Designing a Minibinder Against a Pseudonocardia Phage Tail Protein

The target is a phage tail protein from Pseudonocardia, or possibly one domain of it.

Target sequence: MAATPLNVAEPFSALDGLEVVYVPVIAATTNIPTRVEINAGTDLTSEITAWEGFEVEPGEIEIRRLGKRLRGSIPGEITITSGRLDILADRGNDDVRDVLPDGTVGYIVFMDEGDTPTKLMDIWPVRVNRLSKIRSMENATLLRVRFTHDELPVEDIVIPAAV

Starting binder sequence: SKRERRRLQRRYQKKLAALKNFLAVLAAYKKMLKKNGKGKLGKKLKRNIDVAKRTIKRIKKKMAKLAKAIAAQ

Predicted complex (target, then binder):
């Protein structure tokens, strides 16, 4: 008898269909949005040029025992690597400055295979720490949105069906 | 110009769609608050209603500015 093999994956990337939606309000205390709440959001996907963060970092508390060579550990503080989105600025100023000014609270929703019912989404509660303009002589003008995080994300949630 | 009018009209239509979505969310939240608005859910609903109301007001203000700009073309 042998262990059951894990399924052989079909790999994919963000270029294959990642959609990113800003959702301003979610009623459920679970932070799981309804279809109506998602639809009231702003689809940021086409305007995002880069992103970083949105990573949960578990901590450890080291345990050292007299006379032991092994350093053990127990779970420590959890931190979040703060999220960042780089978004195109619009020549006519119809861009994310209307949606995510400093201090805005809400949720960033990642839909790794697009907004398709049966697929999964991750919901990241956020507050906008700073929206700043990045000027370049060689590249497009960007709006860099940095977030702070006071709550853990809710991950691998089935996207609700279209109503 | 004709091109500029069309651009402004497209922006207006996007704002109108957003307004309709937020009106639907606001109506749903008010209904939920009436039915069962106590505890953590009630506090969250009240905050969300305030956010939705402010967002609706902002969208309407931008739509009014766009309507003026369209009329000037």
């Amino acid at each position: 008898m042998a262990a059951t093999p894990l399924n052989v994956a079909e790999p994919f990337s963000a270029l294959d269909g990642l959609e990113v939606v800003y959702v301003p309000v979610i009623a459920a205390t679970t932070n799981i949005p309804t279809r109506v709440e998602i639809n009231a959001g702003t689809d940021l996907t086409s305007e995002i040029t880069a992103w970083e963060g949105f990573e949960v970092e578990p901590g450890e508390i080291e345990i050292r025992r007299l006379g032991k060579r092994l350093r053990g550990s127990i779970p420590g503080e959890i931190t979040i690597t703060s999220g960042r989105l780089d978004i195109l600025a619009d020549r006519g100023n119809d861009d994310v400055r209307d949606v995510l000014p400093d201090g805005t609270v809400g949720y960033i929703v990642f839909m790794d295979e697009g907004d398709t019912p049966t697929k999964l989404m991750d919901i990241w509660p956020v507050r906008v720490n700073r929206l700043s303009k990045i000027r370049s002589m060689e590249n497009a003008t960007l709006l860099r949105v940095r977030f702070t995080h006071d709550e853990l994300p809710v991950e691998d949630i089935v996207i609700p069906a279209a109503v | 110009s004709k091109r500029e009018r069309r651009r402004l009209q497209r922006r207006y239509q996007k704002k109108l769609a957003a307004l309709k979505n937020f009106l639907a969310v606001l109506a749903a939240y008010k209904k939920m608050l009436k039915k069962n608005g106590k505890g953590k859910l009630g506090k969250k609903l009240k905050r969300n209603i305030d956010v939705a109301k402010r967002t609706i007001k902002r969208i309407k203000k931008k739509m009014a500015k766009l309507a003026k700009a369209i009329a000037a073309q």

Every structure and every effect on binding described here is predicted by computation, not measured.

The first design carries the mutation K44D, and its predicted affinity is far lower than that of the starting binder, which serves as the baseline. Lys44, in the binder's second helix, lies against Ala27 in a target loop. It forms hydrogen bonds with the backbone of the target's Ile26 and Ala28, and with its Asn31 and Tyr107. With aspartate in its place, no reliable bound structure emerges. Backbone carbonyl oxygens need hydrogen bond donors, and a short, negatively charged side chain probably offers this loop neither the reach nor the chemistry it requires.

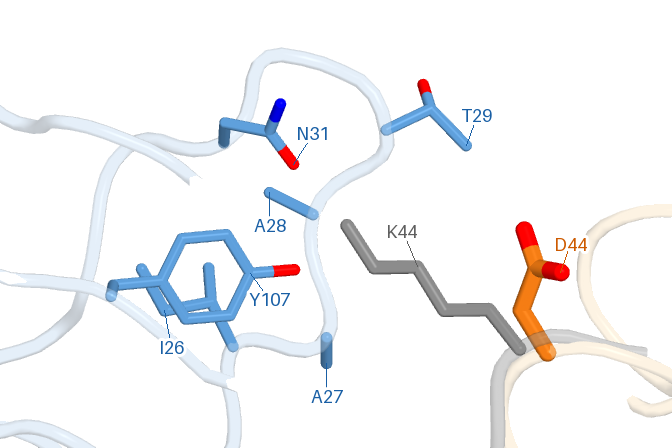
The K44D variant laid onto the baseline pose near target Ile26, Ala27, Ala28, Thr29, Asn31 and Tyr107, with the old side chain in gray, the new one in orange and target residues in blue. Throughout, dashed lines are the polar contacts of just the one model drawn; the description keeps to bonds found in a majority of the models.

With K44M, predicted affinity is also far lower, and the binder's placement on the target is again uncertain. Methionine is about as long and flexible as lysine, but it lacks the charged amino group. The comparison suggests that length alone is insufficient, and that the target loop depends on the polar tip of binder Lys44.

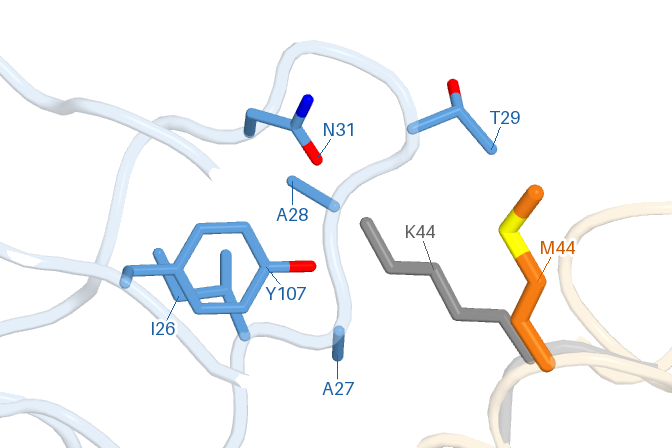
The K44M variant laid onto the baseline pose, with target Ile26, Ala27, Ala28, Thr29, Asn31 and Tyr107.

The mutation F22R, in the binder's first helix, gives a much lower predicted affinity. In the baseline, the ring of Phe22 rests against the target's Pro24 and Ala40, both nonpolar. The arginine design has no dependable pose. A likely explanation is that burying a charge on this patch means stripping away its water with little in return, while the close fit of the ring is lost.

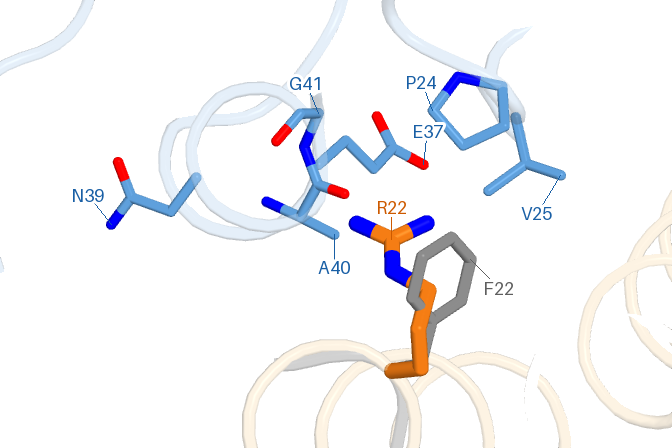
The F22R variant laid onto the baseline pose, with target Pro24, Val25, Glu37, Asn39, Ala40 and Gly41.

K44R gives a far higher predicted affinity. Arginine keeps the hydrogen bonds that lysine made to the target's Asn31 and Tyr107 and to the backbone of Ile26 and Ala28, and it still lies against Ala27. It adds a hydrogen bond to the backbone of Ala27 and a packing contact with Thr29. Its broad, flat guanidinium group can donate hydrogen bonds in several directions at once, which plausibly suits a loop lined with acceptors. This design becomes the baseline.

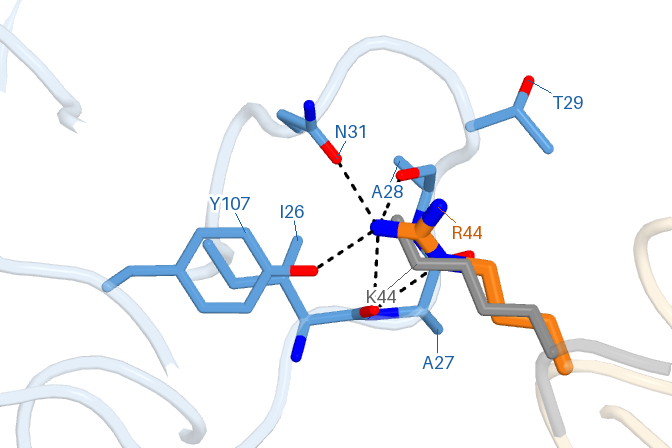
The K44R mutation, with target Ile26, Ala27, Ala28, Thr29, Asn31 and Tyr107.

When F22N is added to the new baseline, predicted affinity is much lower. The binder adopts a different pose, in which Asn22 forms a hydrogen bond to the backbone of the target's Asp98 and the packing of position 22 against Pro24 and Ala40 is gone. Asparagine is small and neutral, so charge alone cannot account for both results at this position. The common factor appears to be the loss of a large nonpolar ring.

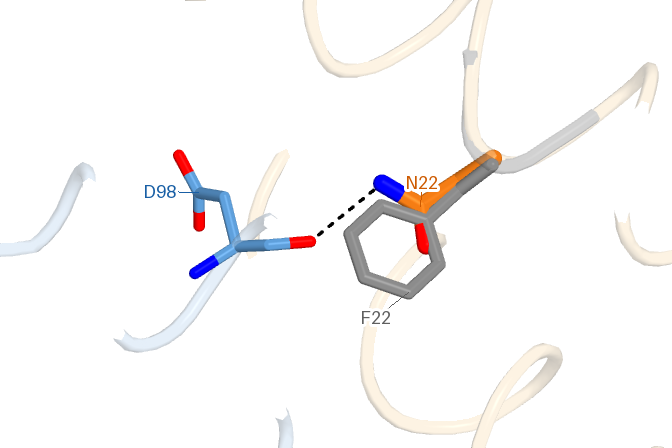
The F22N mutation, with the earlier binder laid onto the new pose and target Asp98 drawn.

The design with R44I has a far lower predicted affinity than the baseline, and it settles into no convincing complex. Isoleucine is branched and nonpolar, and its side chain cannot supply any of the hydrogen bonds that Arg44 makes with the target loop or with Tyr107. Taken together, the variants at position 44 point to a need for a long, positively charged donor.

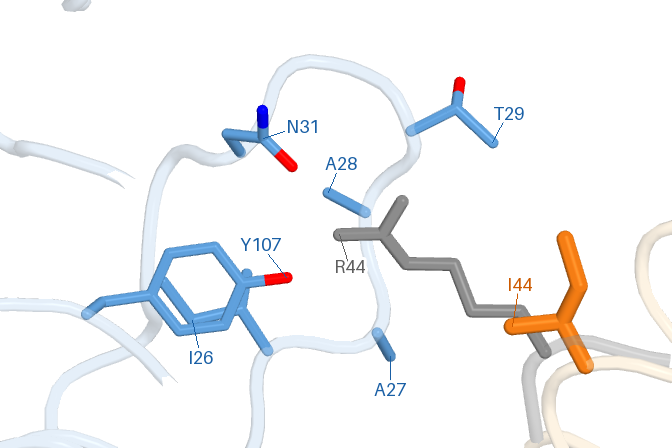
The R44I variant laid onto the baseline pose, with target Ile26, Ala27, Ala28, Thr29, Asn31 and Tyr107.

For N21Q, predicted affinity is far lower. Asn21, in the binder's first helix, forms a hydrogen bond to the backbone of the target's Asn39 and fits against Asn39 and Ala40. Glutamine has the same amide group on a chain longer by one methylene, yet the modelled binding mode becomes unreliable. The extra length may carry the amide past its partner or crowd the target helix. A chemically conservative mutation can still be a large change in geometry.

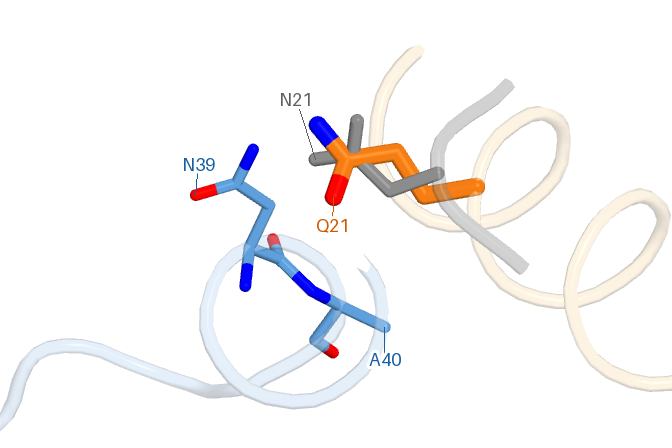
The N21Q mutation, with target Asn39 and Ala40.

The mutation V25L, also in the first helix, leads to a higher predicted affinity. The binder's Val25 touches only the target's Val36, whereas leucine extends along that target helix to meet Glu37 and Ala40 as well. Elsewhere, the binder's Leu41 and Leu45 come into contact with target Ala27, while binder Asn21 loses its contact with Ala40. The larger nonpolar side chain probably fills space that valine leaves open, and the small adjustments around it may contribute. The baseline now carries both K44R and V25L.

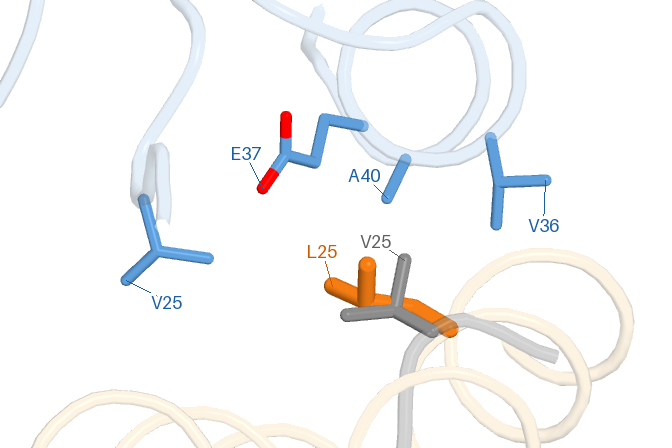
The V25L mutation, with target Val25, Val36, Glu37 and Ala40.

F22N is tried again on this baseline, and predicted affinity is once more far lower. As before, the pose changes, and binder Asn22 bonds to the backbone of target Asp98 in place of the ring's contacts with Pro24 and Ala40. Although Leu25 also touches Ala40, it evidently cannot stand in for Phe22.

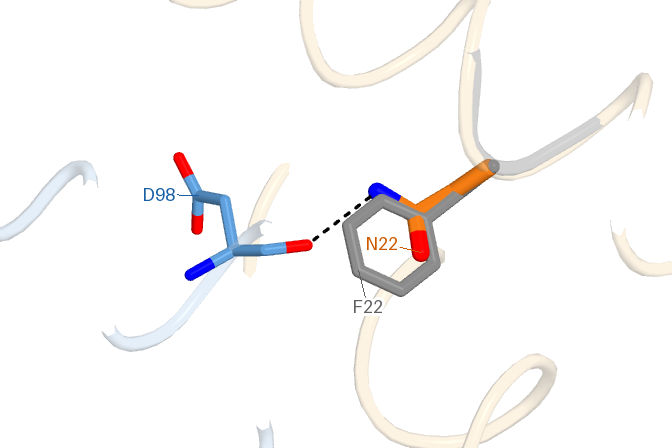
The F22N mutation in the Leu25 design, with the earlier binder laid onto the new pose and target Asp98 drawn.

K43R leaves predicted affinity essentially unchanged. Position 43 is next to Arg44 in the second helix, but neither lysine nor arginine makes a lasting contact with the target from there. Successive residues in a helix point about 100 degrees apart, so the same mutation can have very different effects at neighboring positions. The baseline keeps Lys43.

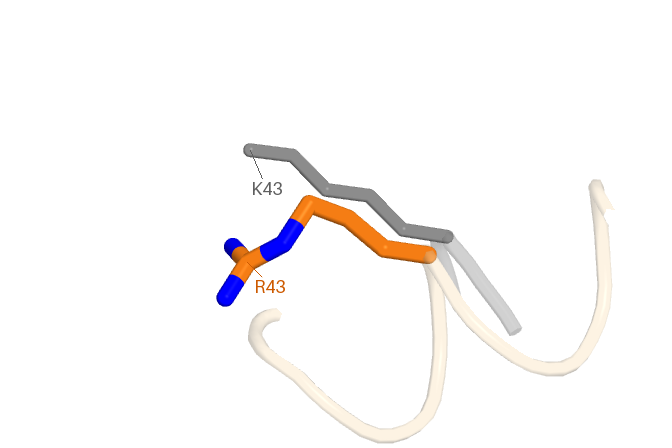
The K43R mutation, with no target residue close enough to be drawn.

With K40Q, predicted affinity stays about level. Lys40, in the binder's second helix, only grazes the target's Thr29, while glutamine packs against it. This contact probably lies too near the edge of the interface to matter much, and the mutation is not kept.

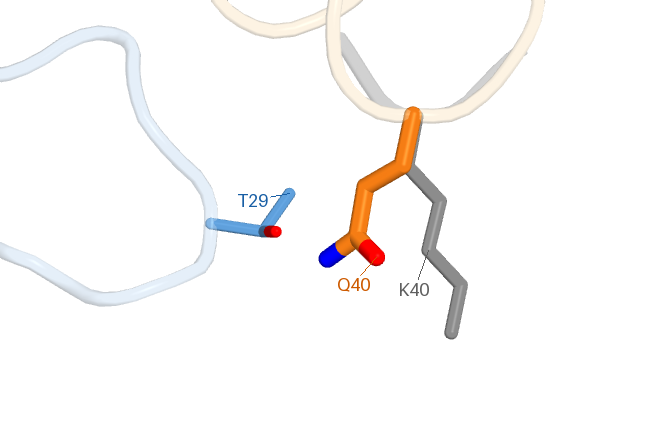
The K40Q mutation, with target Thr29.

The K61R design has much the same predicted affinity as the baseline. Neither side chain engages the target steadily from this part of the second helix, and the positive charge is preserved. Lys61 remains.

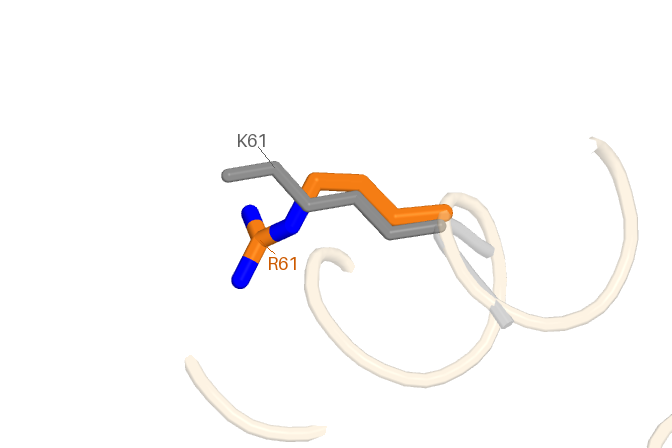
The K61R mutation, with no target residue near enough to show.

For A18H, predicted affinity shows no clear change. Ala18, in the first helix, has no regular contact with the target, whereas histidine reaches far enough to form a hydrogen bond to the backbone of target Ala40. The contacts do not explain why this brings no gain, though a new hydrogen bond often does little more than replace one to water. The baseline keeps alanine.

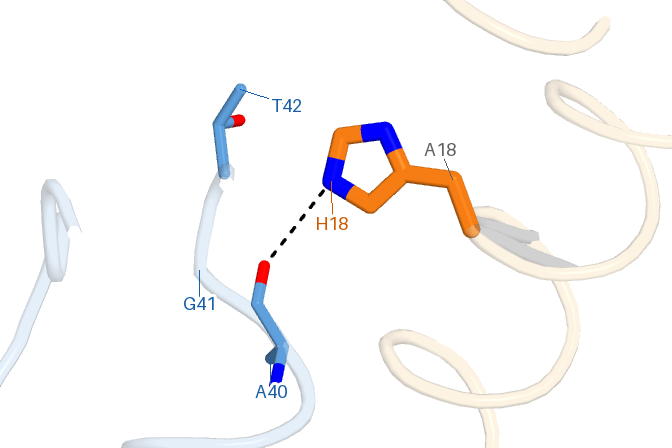
The A18H mutation, with target Ala40, Gly41 and Thr42.

Q13A makes little difference to predicted affinity. Gln13, in the first helix, has no persistent partner on the target, so shortening it to alanine takes nothing from the interface. The mutation is not carried forward.

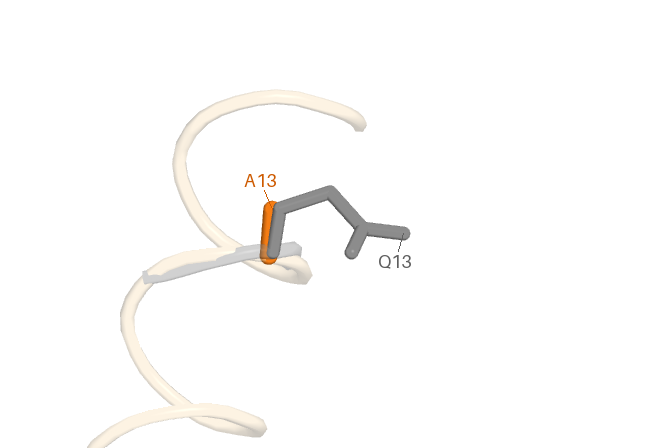
The Q13A mutation, with no target residue within drawing range.

Predicted affinity is about the same with K31A. This mutation removes a positive charge from the first helix, at a position where neither residue holds a contact with the target. The charge there seems dispensable, but the baseline stays as it is.

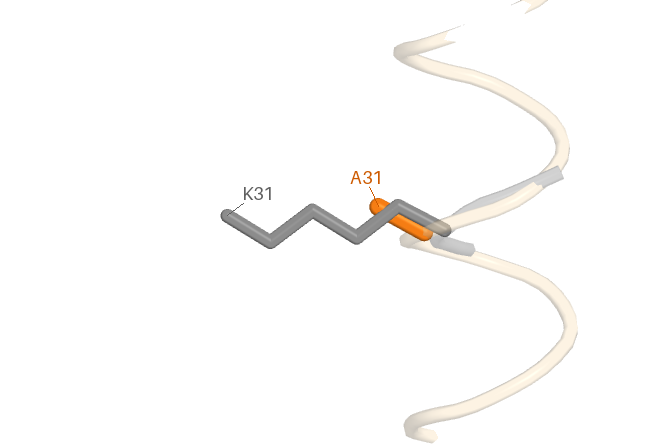
The K31A mutation, with no target residue close enough to appear.

The mutation D50R likewise leaves predicted affinity about where it was. It reverses a charge in the second helix, but neither aspartate nor arginine makes a steady contact with the target. Along with K31A, this suggests that modest changes in overall charge matter far less than where a charged group sits. The mutation is not adopted.

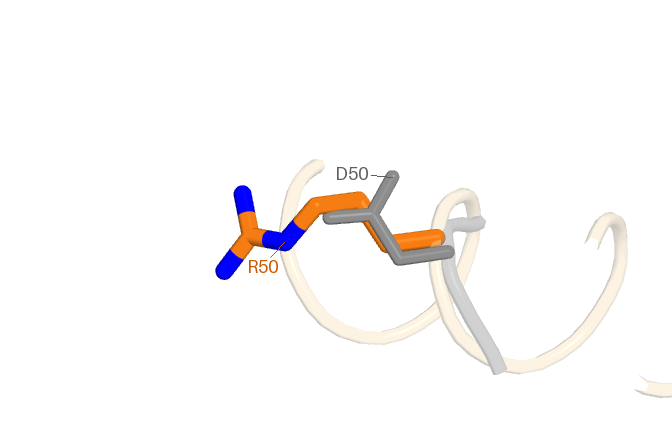
The D50R mutation, with no target residue close enough to be drawn.

The best design overall combines K44R and V25L. Its predicted affinity is far higher than that of the starting binder, and its interface is modelled with confidence.

Final binder sequence: SKRERRRLQRRYQKKLAALKNFLALLAAYKKMLKKNGKGKLGKRLKRNIDVAKRTIKRIKKKMAKLAKAIAAQ

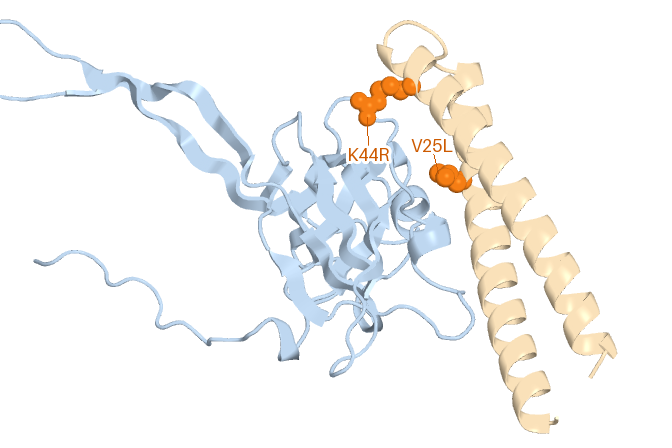
The whole final complex, with the target in pale blue, the binder in pale orange and the side chains that differ from the start as orange spheres.

Against this target, the predictions favor a long, positively charged donor at binder position 44, with arginine ahead of lysine, to engage the target backbone from Ile26 to Ala28 along with Asn31 and Tyr107. They also favor nonpolar packing from the first helix, with the ring of Phe22 on target Pro24 and Ala40, and leucine rather than valine at position 25 against target Val36, Glu37 and Ala40. At position 21 they prefer the short amide of asparagine, which bonds to the backbone of target Asn39.

Other contacts support this core in the model, though their importance is untested by mutation. The binder's Tyr29, Asn48 and Val51 gather around target Val25, with Tyr29 bonding to Glu37 and Asn48 to the backbone of Ile26. Binder Leu41 and Leu45 rest on target Ala27, and binder Arg11 and Lys62 form salt bridges with target Asp94 and Asp98, respectively.

The predictions argue against acidic or nonpolar residues at position 44, polar or charged replacements for Phe22, and a longer amide at position 21. The mutations tried at the rim of the interface or away from it are tolerated but bring no predicted gain.